# Fitting a nanobody to a fungal A/B barrel protein

The starting design is a nanobody that sits across a loop and the neighbouring helices of its target, a stress-response A/B barrel domain-containing protein from *Mycena citricolor*. All structures and outcomes here are computer predictions, and real binding may differ.

Target: MALTHVVSFKFKSAVTEAQRQEIYESQLALATRCLSAAPESKPYIHSVVGGPNLSAEGYDKGNDFAFVMVFNSMQDFNYYDKSDPVHGAFRTRVLPLLEDAFVFDFVA

Starting nanobody: QVQLQESGGGLEQAGDSLRLSCAASGLTFRDYASGWFRQAPGKEREFVAYIFWDDDSTYYTNSVKGRFTISRDNAKNTVYLQMNSLKPEDTAVYYCARLVLDDESDPNAYKLYWGQGTQVTVSS

In silico complex, binder last:
């Protein structure tokens, strides 16, 4: 069963536009840079889409970007979350830049 | 026909250094990533290091960070693993892997090639 992982970032005010853009591009790149465990060692994330916030309704909580990631199974998501070295490096780099984040996971 | 030729394995003492090499032939320049993996007796093959060929980004398993360095020489189509401060737990067969990309939009366009492995043994 596919797992949908919804993520949205709110950056600290001191984070520059260049840093925000670099993080945005790096999140999208996970789709091809995250490689499954041996012996397969190939891209395993079904899809990553995202973009800057264009909402004008006032319910965006001040978040800057949102992403929707789809994983083919809970097992793939667990590997991504706990073991994937590319995702691990990305997480370490991005978390200090965030004021807040939204994460919502569901099976569809 | 892609062929990977590993070299540099051997017997070492704890604290020593060793450099593994992996030369490739028959590849087009559709390379995406290269990596090193290792397998200790009775264990599953585990990730050690990756390098991405477009920007030289590198990634390591936690147990080797600060001790091992992956690098490449594009002119020689060769990938290296510099292994410093060796420990007995680094003992394993080390495998080179090369991931070749035909089409970024198709996950089945990635082809993974493996070397035959080279033994690294570290005594205390």
């Amino acid at each position: 069963m596919a797992l949908t992982h919804v993520v949205s970032f709110k950056f600290k005010s001191a984070v520059t536009e260049a840093q925000r853009q670099e993080i945005y591009e790096s999140q999208l790149a996970l789709a091809t840079r995250c490689l499954s465990a041996a012996p397969e060692s190939k891209p395993y994330i079904h899809s990553v889409v995202g973009g800057p916030n264009l909402s004008a309704e006032g319910y965006d909580k001040g978040n800057d970007f949102a992403f929707v990631m789809v994983f083919n199974s809970m097992q793939d998501f667990n590997y991504y979350d706990k073991s994937d070295p590319v995702h691990g490096a990305f997480r370490t780099r991005v978390l200090p830049l965030l004021e807040d984040a939204f994460v919502f996971d569901f099976v569809a | 026909q892609v062929q990977l030729q590993e070299s540099g394995g051997g017997l070492e003492q704890a604290g020593d250094s060793l450099r593994l090499s992996c030369a490739a032939s028959g590849l087009t320049f559709r390379d995406y990533a290269s990596g090193w993996f290792r397998q200790a007796p009775g264990k599953e093959r585990e990730f050690v290091a990756y390098i991405f060929w477009d920007d030289d980004s590198t990634y390591y398993t936690n147990s080797v960070k600060g001790r091992f360095t992956i690098s490449r020489d594009n002119a020689k189509n060769t990938v290296y693993l510099q292994m410093n401060s060796l420990k007995p737990e680094d003992t394993a067969v080390y495998y080179c892997a090369r991931l070749v990309l035909d089409d970024e939009s198709d996950p089945n366009a990635y082809k993974l090639y493996w070397g035959q492995g080279t033994q690294v043994t570290v005594s205390s």

Residues are numbered sequentially along each chain, without an antibody numbering scheme.

The nanobody's CDR2 does much of the touching. Asp54 and Asp55 form salt bridges with target Arg33, while Tyr50, Phe52 and Tyr59 cover a greasy patch made of target Leu35, Pro85, Val86 and Ala89. CDR1 reaches target Thr32, and CDR3 and the framework meet the target's loop from Leu35 to Pro43. Each round mutates the working design, the best so far, and is compared with it.

## The flanking tyrosines and the target's loop

Q: Round 1 is Tyr32Glu/Tyr110Phe. Tyr32 hydrogen-bonds to target Thr32 and rests against it, while Tyr110 leans on target Pro43. Does this damage binding?

A: It does; predicted binding suffers, and the variant has no reliable placement. Trading a ring for a charge or removing a hydroxyl could be responsible.

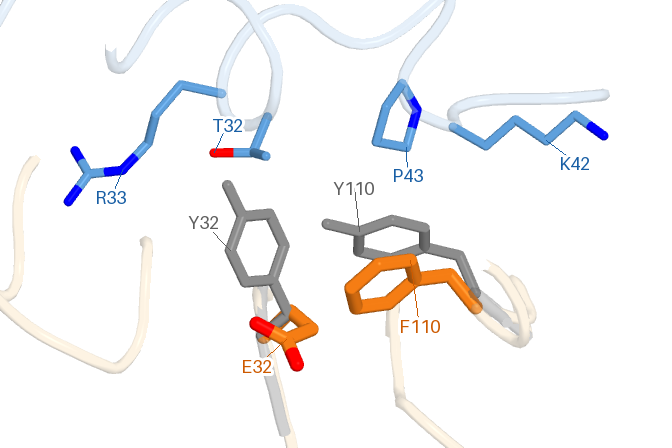
Tyr32Glu and Tyr110Phe, overlaid on the earlier pose, with old side chains in gray, new ones in orange and target Thr32, Arg33, Lys42 and Pro43 in blue. Dashes in these pictures mark polar contacts in a single prediction; the text follows the consensus of the predictions, so the two can differ.

Q: Round 2 is Tyr59Arg/Glu104Asp. Tyr59 covers target Pro85, Val86 and Ala89; Glu104 has no steady contact. Better, worse or the same?

A: Worse, by prediction, with no dependable pose. Arginine's charge may suit that nonpolar patch poorly, though Glu104Asp could contribute.

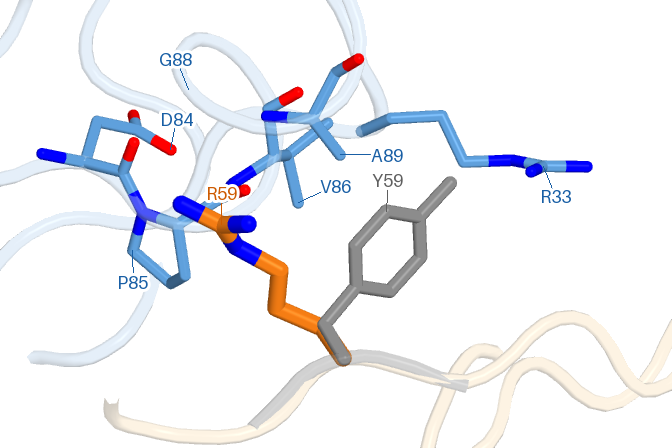
Tyr59Arg on the earlier pose, near target Pro85, Val86 and Ala89.

Q: Round 3 is Leu112Phe. Leu112 lies against target Glu40 and Ser41. Is this a weaker or stronger partner?

A: Weaker, the model suggests, and its position becomes uncertain. A rigid ring is probably too bulky beside this polar stretch of loop.

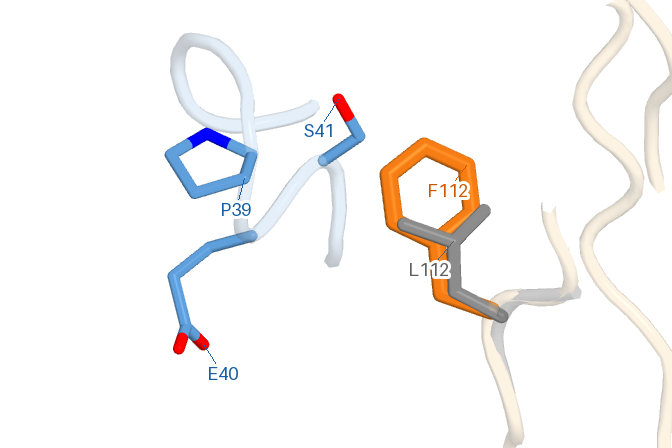
Leu112Phe on the earlier pose, beside target Pro39, Glu40 and Ser41.

Q: Round 4 is Tyr59Phe/Pro107Gln, changing the ring over target Pro85, Val86 and Ala89 and a proline with no steady contact. Does binding suffer?

A: It is predicted to, and no convincing pose emerges. Phenylalanine keeps the ring, so losing proline's restraint on CDR3 is a plausible cause, but the two mutations cannot be separated.

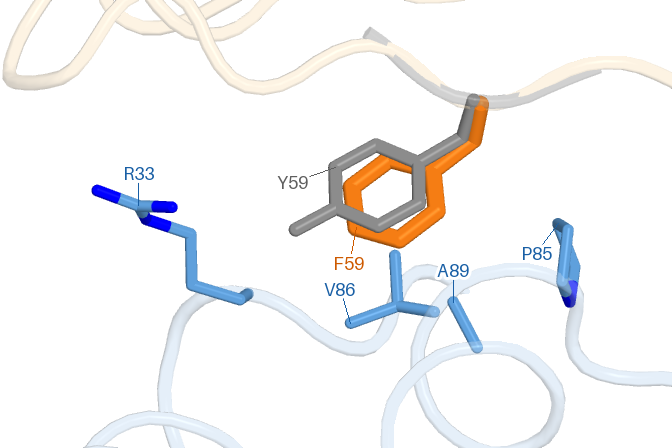
Tyr59Phe on the earlier pose, by target Pro85, Val86 and Ala89.

Q: Round 5 is Asp102Tyr/Leu112Thr. Asp102 has no lasting contact, and Leu112 touches target Glu40 and Ser41. How does it compare?

A: Far better in the prediction, and it becomes the working design. Thr112 hydrogen-bonds to the backbone of target Glu40 and Ser41, and the nanobody's Trp114 gains contact with target Ala38. A small hydroxyl-bearing residue seems to suit exposed backbone better than leucine or phenylalanine. Tyr102 makes no steady contact, though it may help indirectly.

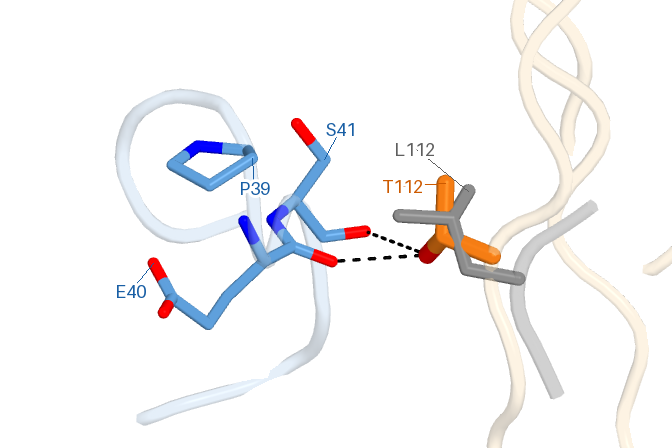
Leu112Thr beside target Pro39, Glu40 and Ser41.

## The helices and the patch around Leu35

Q: Round 6 is Tyr32Asn/Tyr59Val/Leu99Val. Tyr32 bonds to target Thr32, Tyr59 now touches target Val86 and Ala89, and Leu99 meets target Leu35 and Lys42. Weaker or stronger?

A: Stronger, as modelled, and all three carry forward. Asn32 keeps a hydrogen bond to the target's Thr32 backbone, Val59 reaches target Pro85 as well as Val86 and Ala89, and Val99 retains only target Leu35. The nanobody's Tyr50 gains target Val86, while its Phe52 loses target Leu35. Compact side chains may seat the surfaces better, but the credit cannot be divided.

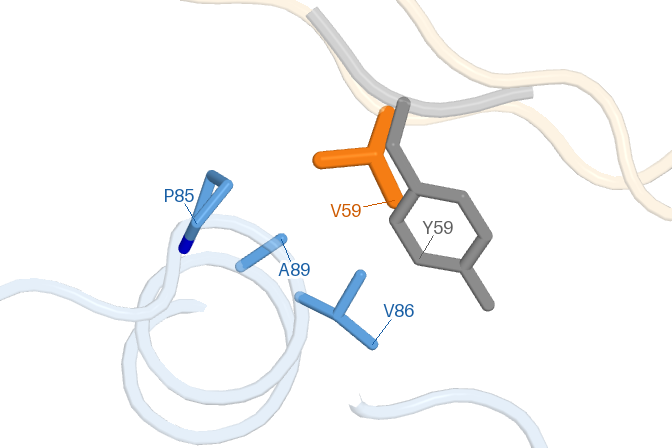
Tyr59Val against target Pro85, Val86 and Ala89.

Q: Round 7 is Asp31Asn/Val99Asp. Asp31 has no steady contact; Val99 touches target Leu35. Does this harm binding?

A: It does; predicted binding drops sharply, leaving no trustworthy pose. A carboxylate against leucine would give up water without gaining a partner, which makes Val99Asp the likelier cause.

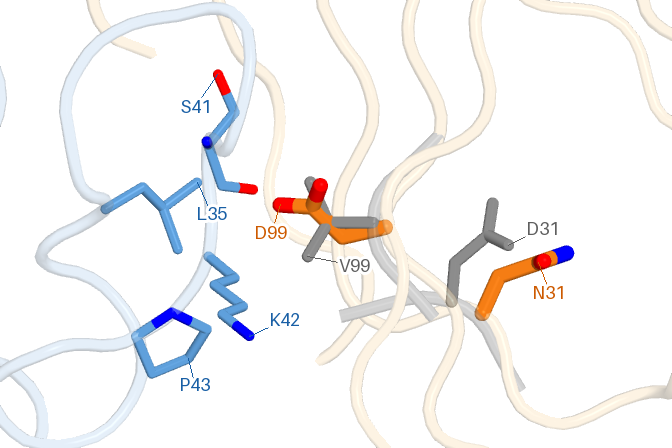
Val99Asp and Asp31Asn on the earlier pose, with target Leu35, Ser41, Lys42 and Pro43.

Q: Round 8 is Asn32Tyr, restoring the original residue where asparagine bonds to the target's Thr32 backbone. Better, worse or the same?

A: About the same by prediction, so Asn32 stays. Tyrosine bonds to the backbone of target Thr32 and Arg33 and also engages the Thr32 side chain, to no evident benefit. This suggests round 6 owed its gain to position 59, position 99 or both.

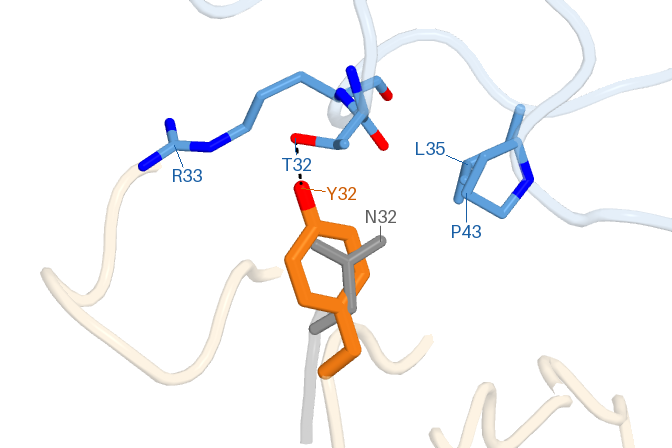
Asn32Tyr near target Thr32 and Arg33.

Q: Round 9 is Asp55Gln/Tyr110Arg. Asp55 pairs with target Arg33, and Tyr110 rests on target Pro43. Is the partner weaker or stronger?

A: Much weaker, the prediction says, with no settled placement. Glutamine cannot form the salt bridge, and arginine brings positive charge near target Lys42. Either could be costly.

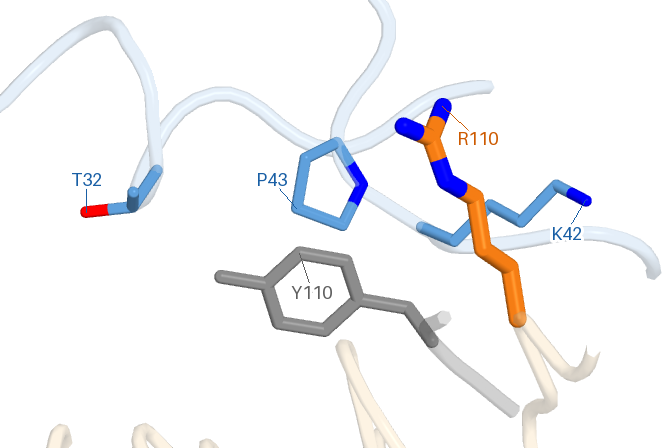
Tyr110Arg on the earlier pose, near target Lys42 and Pro43.

Q: Round 10 is Tyr50Ser. Tyr50 covers target Leu35 and Val86. Does binding suffer?

A: Badly, in the model, which cannot place the variant with confidence. Serine is probably too small and polar to cover these hydrophobic residues.

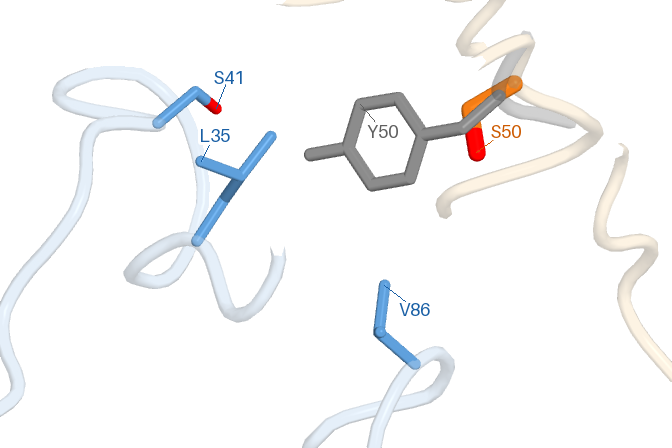
Tyr50Ser on the earlier pose, with target Leu35, Ser41 and Val86.

## CDR2 and the fringes of the interface

Q: Round 11 is Asp31Asn alone, at a position with no steady target contact. Better, worse or the same?

A: Better, as computed, and it joins the working design. Asn31 makes no steady contact either, so contacts do not explain the gain. The result does strengthen the case against Val99Asp in round 7.

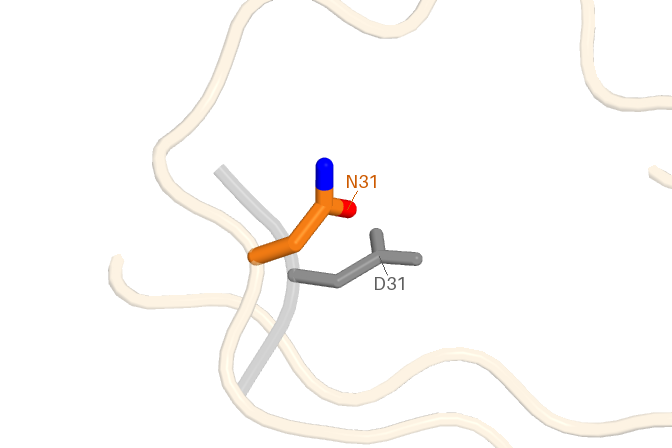
Asp31Asn, with no target residue close enough to draw.

Q: Round 12 is Tyr50Leu, again replacing the ring over target Leu35 and Val86. Weaker or stronger?

A: Neither, by prediction, and Tyr50 stays. Leucine keeps target Leu35 but loses Val86, while the nanobody's Arg45 and Trp114 pick up target Ala38 and Ser41, respectively. Taken with serine, this suggests position 50 needs hydrophobic bulk, aromatic or otherwise.

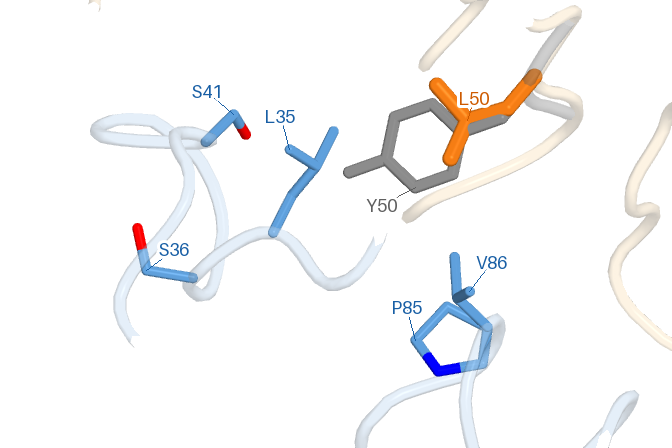
Tyr50Leu near target Leu35, Pro85 and Val86.

Q: Round 13 is Phe29Ser/Arg30Lys/Glu104Ser. None of these residues steadily touches the target. Does this damage binding?

A: It doesn't; predicted binding is stable, and the working design is unchanged. The new residues also lack steady contacts, which may explain the tolerance, although Val99 slips off target Leu35.

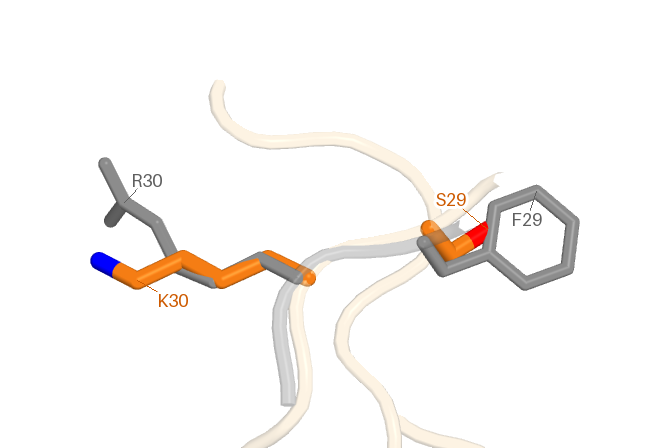
Phe29Ser and Arg30Lys, with no target residue near enough to show.

Q: Round 14 is Asn32His/Asp54Ile/Tyr110Gly. The old residues hydrogen-bond to target Thr32, form a salt bridge with target Arg33 and lean on target Pro43, respectively. How does it compare?

A: Far worse in the prediction, with no credible pose. Isoleucine removes a charge partner, glycine removes a packing surface, and histidine may alter the hydrogen bond. Their separate costs are unknown.

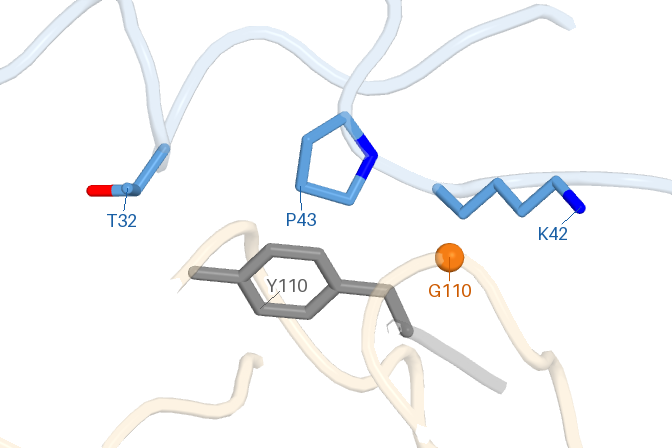
Tyr110Gly on the earlier pose, near target Thr32, Lys42 and Pro43.

Q: Round 15 is Glu104Ser/Ala109Ser, at CDR3 positions without steady contacts. Weaker or stronger?

A: Much weaker, according to the model. Neither serine gains a contact, and Val99 loses target Leu35, but that also happened harmlessly in round 13, so contacts leave the drop unexplained. Since Glu104Ser was tolerated there, Ala109Ser is the main suspect, perhaps through the shape of CDR3.

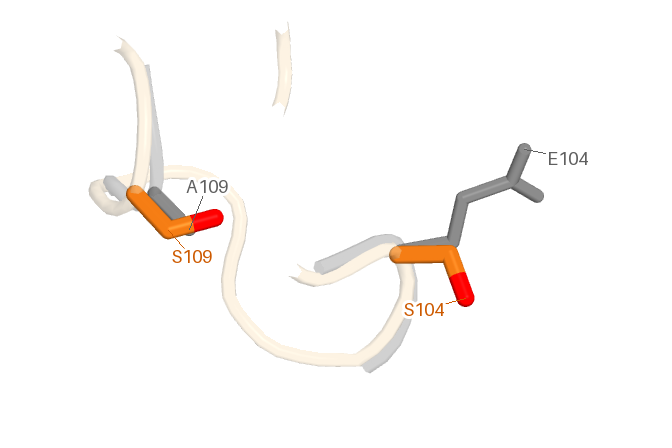
Glu104Ser and Ala109Ser, with no target residue close enough to draw.

Q: Round 16 is Asp56Gly. Asp56 follows the salt-bridging aspartates but has no steady contact itself. Does binding suffer?

A: No; predicted binding holds, and Asp56 stays. Gly56 makes no steady contact, and Val99 again loses target Leu35. This charge appears dispensable.

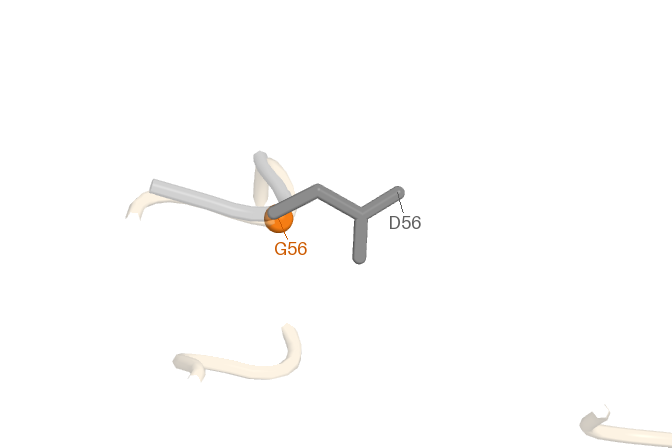
Asp56Gly, with no target residue near enough to show.

## What the target wants

The best design is the one from round 11, carrying Asp31Asn/Tyr32Asn/Tyr59Val/Leu99Val/Asp102Tyr/Leu112Thr. It is predicted to bind far better than the start, with a confidently modelled interface.

Final nanobody: QVQLQESGGGLEQAGDSLRLSCAASGLTFRNNASGWFRQAPGKEREFVAYIFWDDDSTVYTNSVKGRFTISRDNAKNTVYLQMNSLKPEDTAVYYCARVVLYDESDPNAYKTYWGQGTQVTVSS

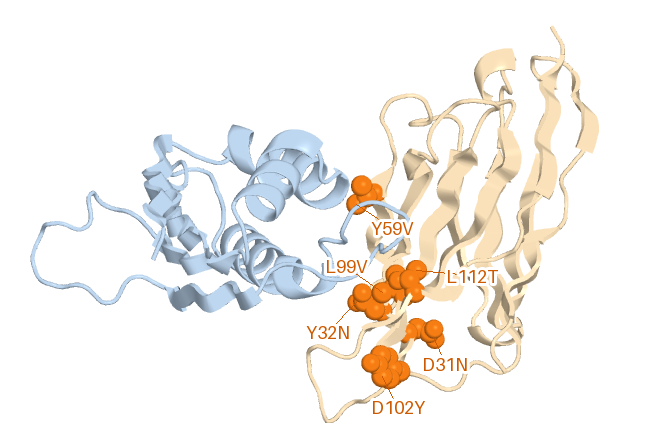
The final complex, with the target in pale blue, the nanobody in pale orange and mutated side chains as orange spheres.

The predictions favor hydrophobic cover for target Leu35, Pro85, Val86 and Ala89: a bulky tyrosine or leucine at nanobody position 50, Phe47 and Phe52 alongside, and compact valines at 59 and 99. They favor keeping Asp54 and Asp55 around target Arg33, which Ser57 also hydrogen-bonds, although those aspartates were only changed alongside other residues. Asparagine or tyrosine at 32 serves for the target's Thr32 backbone.

Along the target's loop, the favored design offers a small hydroxyl-bearing Thr112 to the Glu40 and Ser41 backbone, with Phe37 on target Ala38, Trp114 on target Ala38 and Pro39, and Tyr110 on target Pro43. Off the interface, asparagine is preferred to aspartate at 31.

The predictions argue against serine at 50, phenylalanine at 112 and, probably, charge at 59 or 99. Every variant that changed Tyr110, Pro107 or Ala109 also fared worse, always with other mutations present, so even CDR3 residues that miss the target deserve care.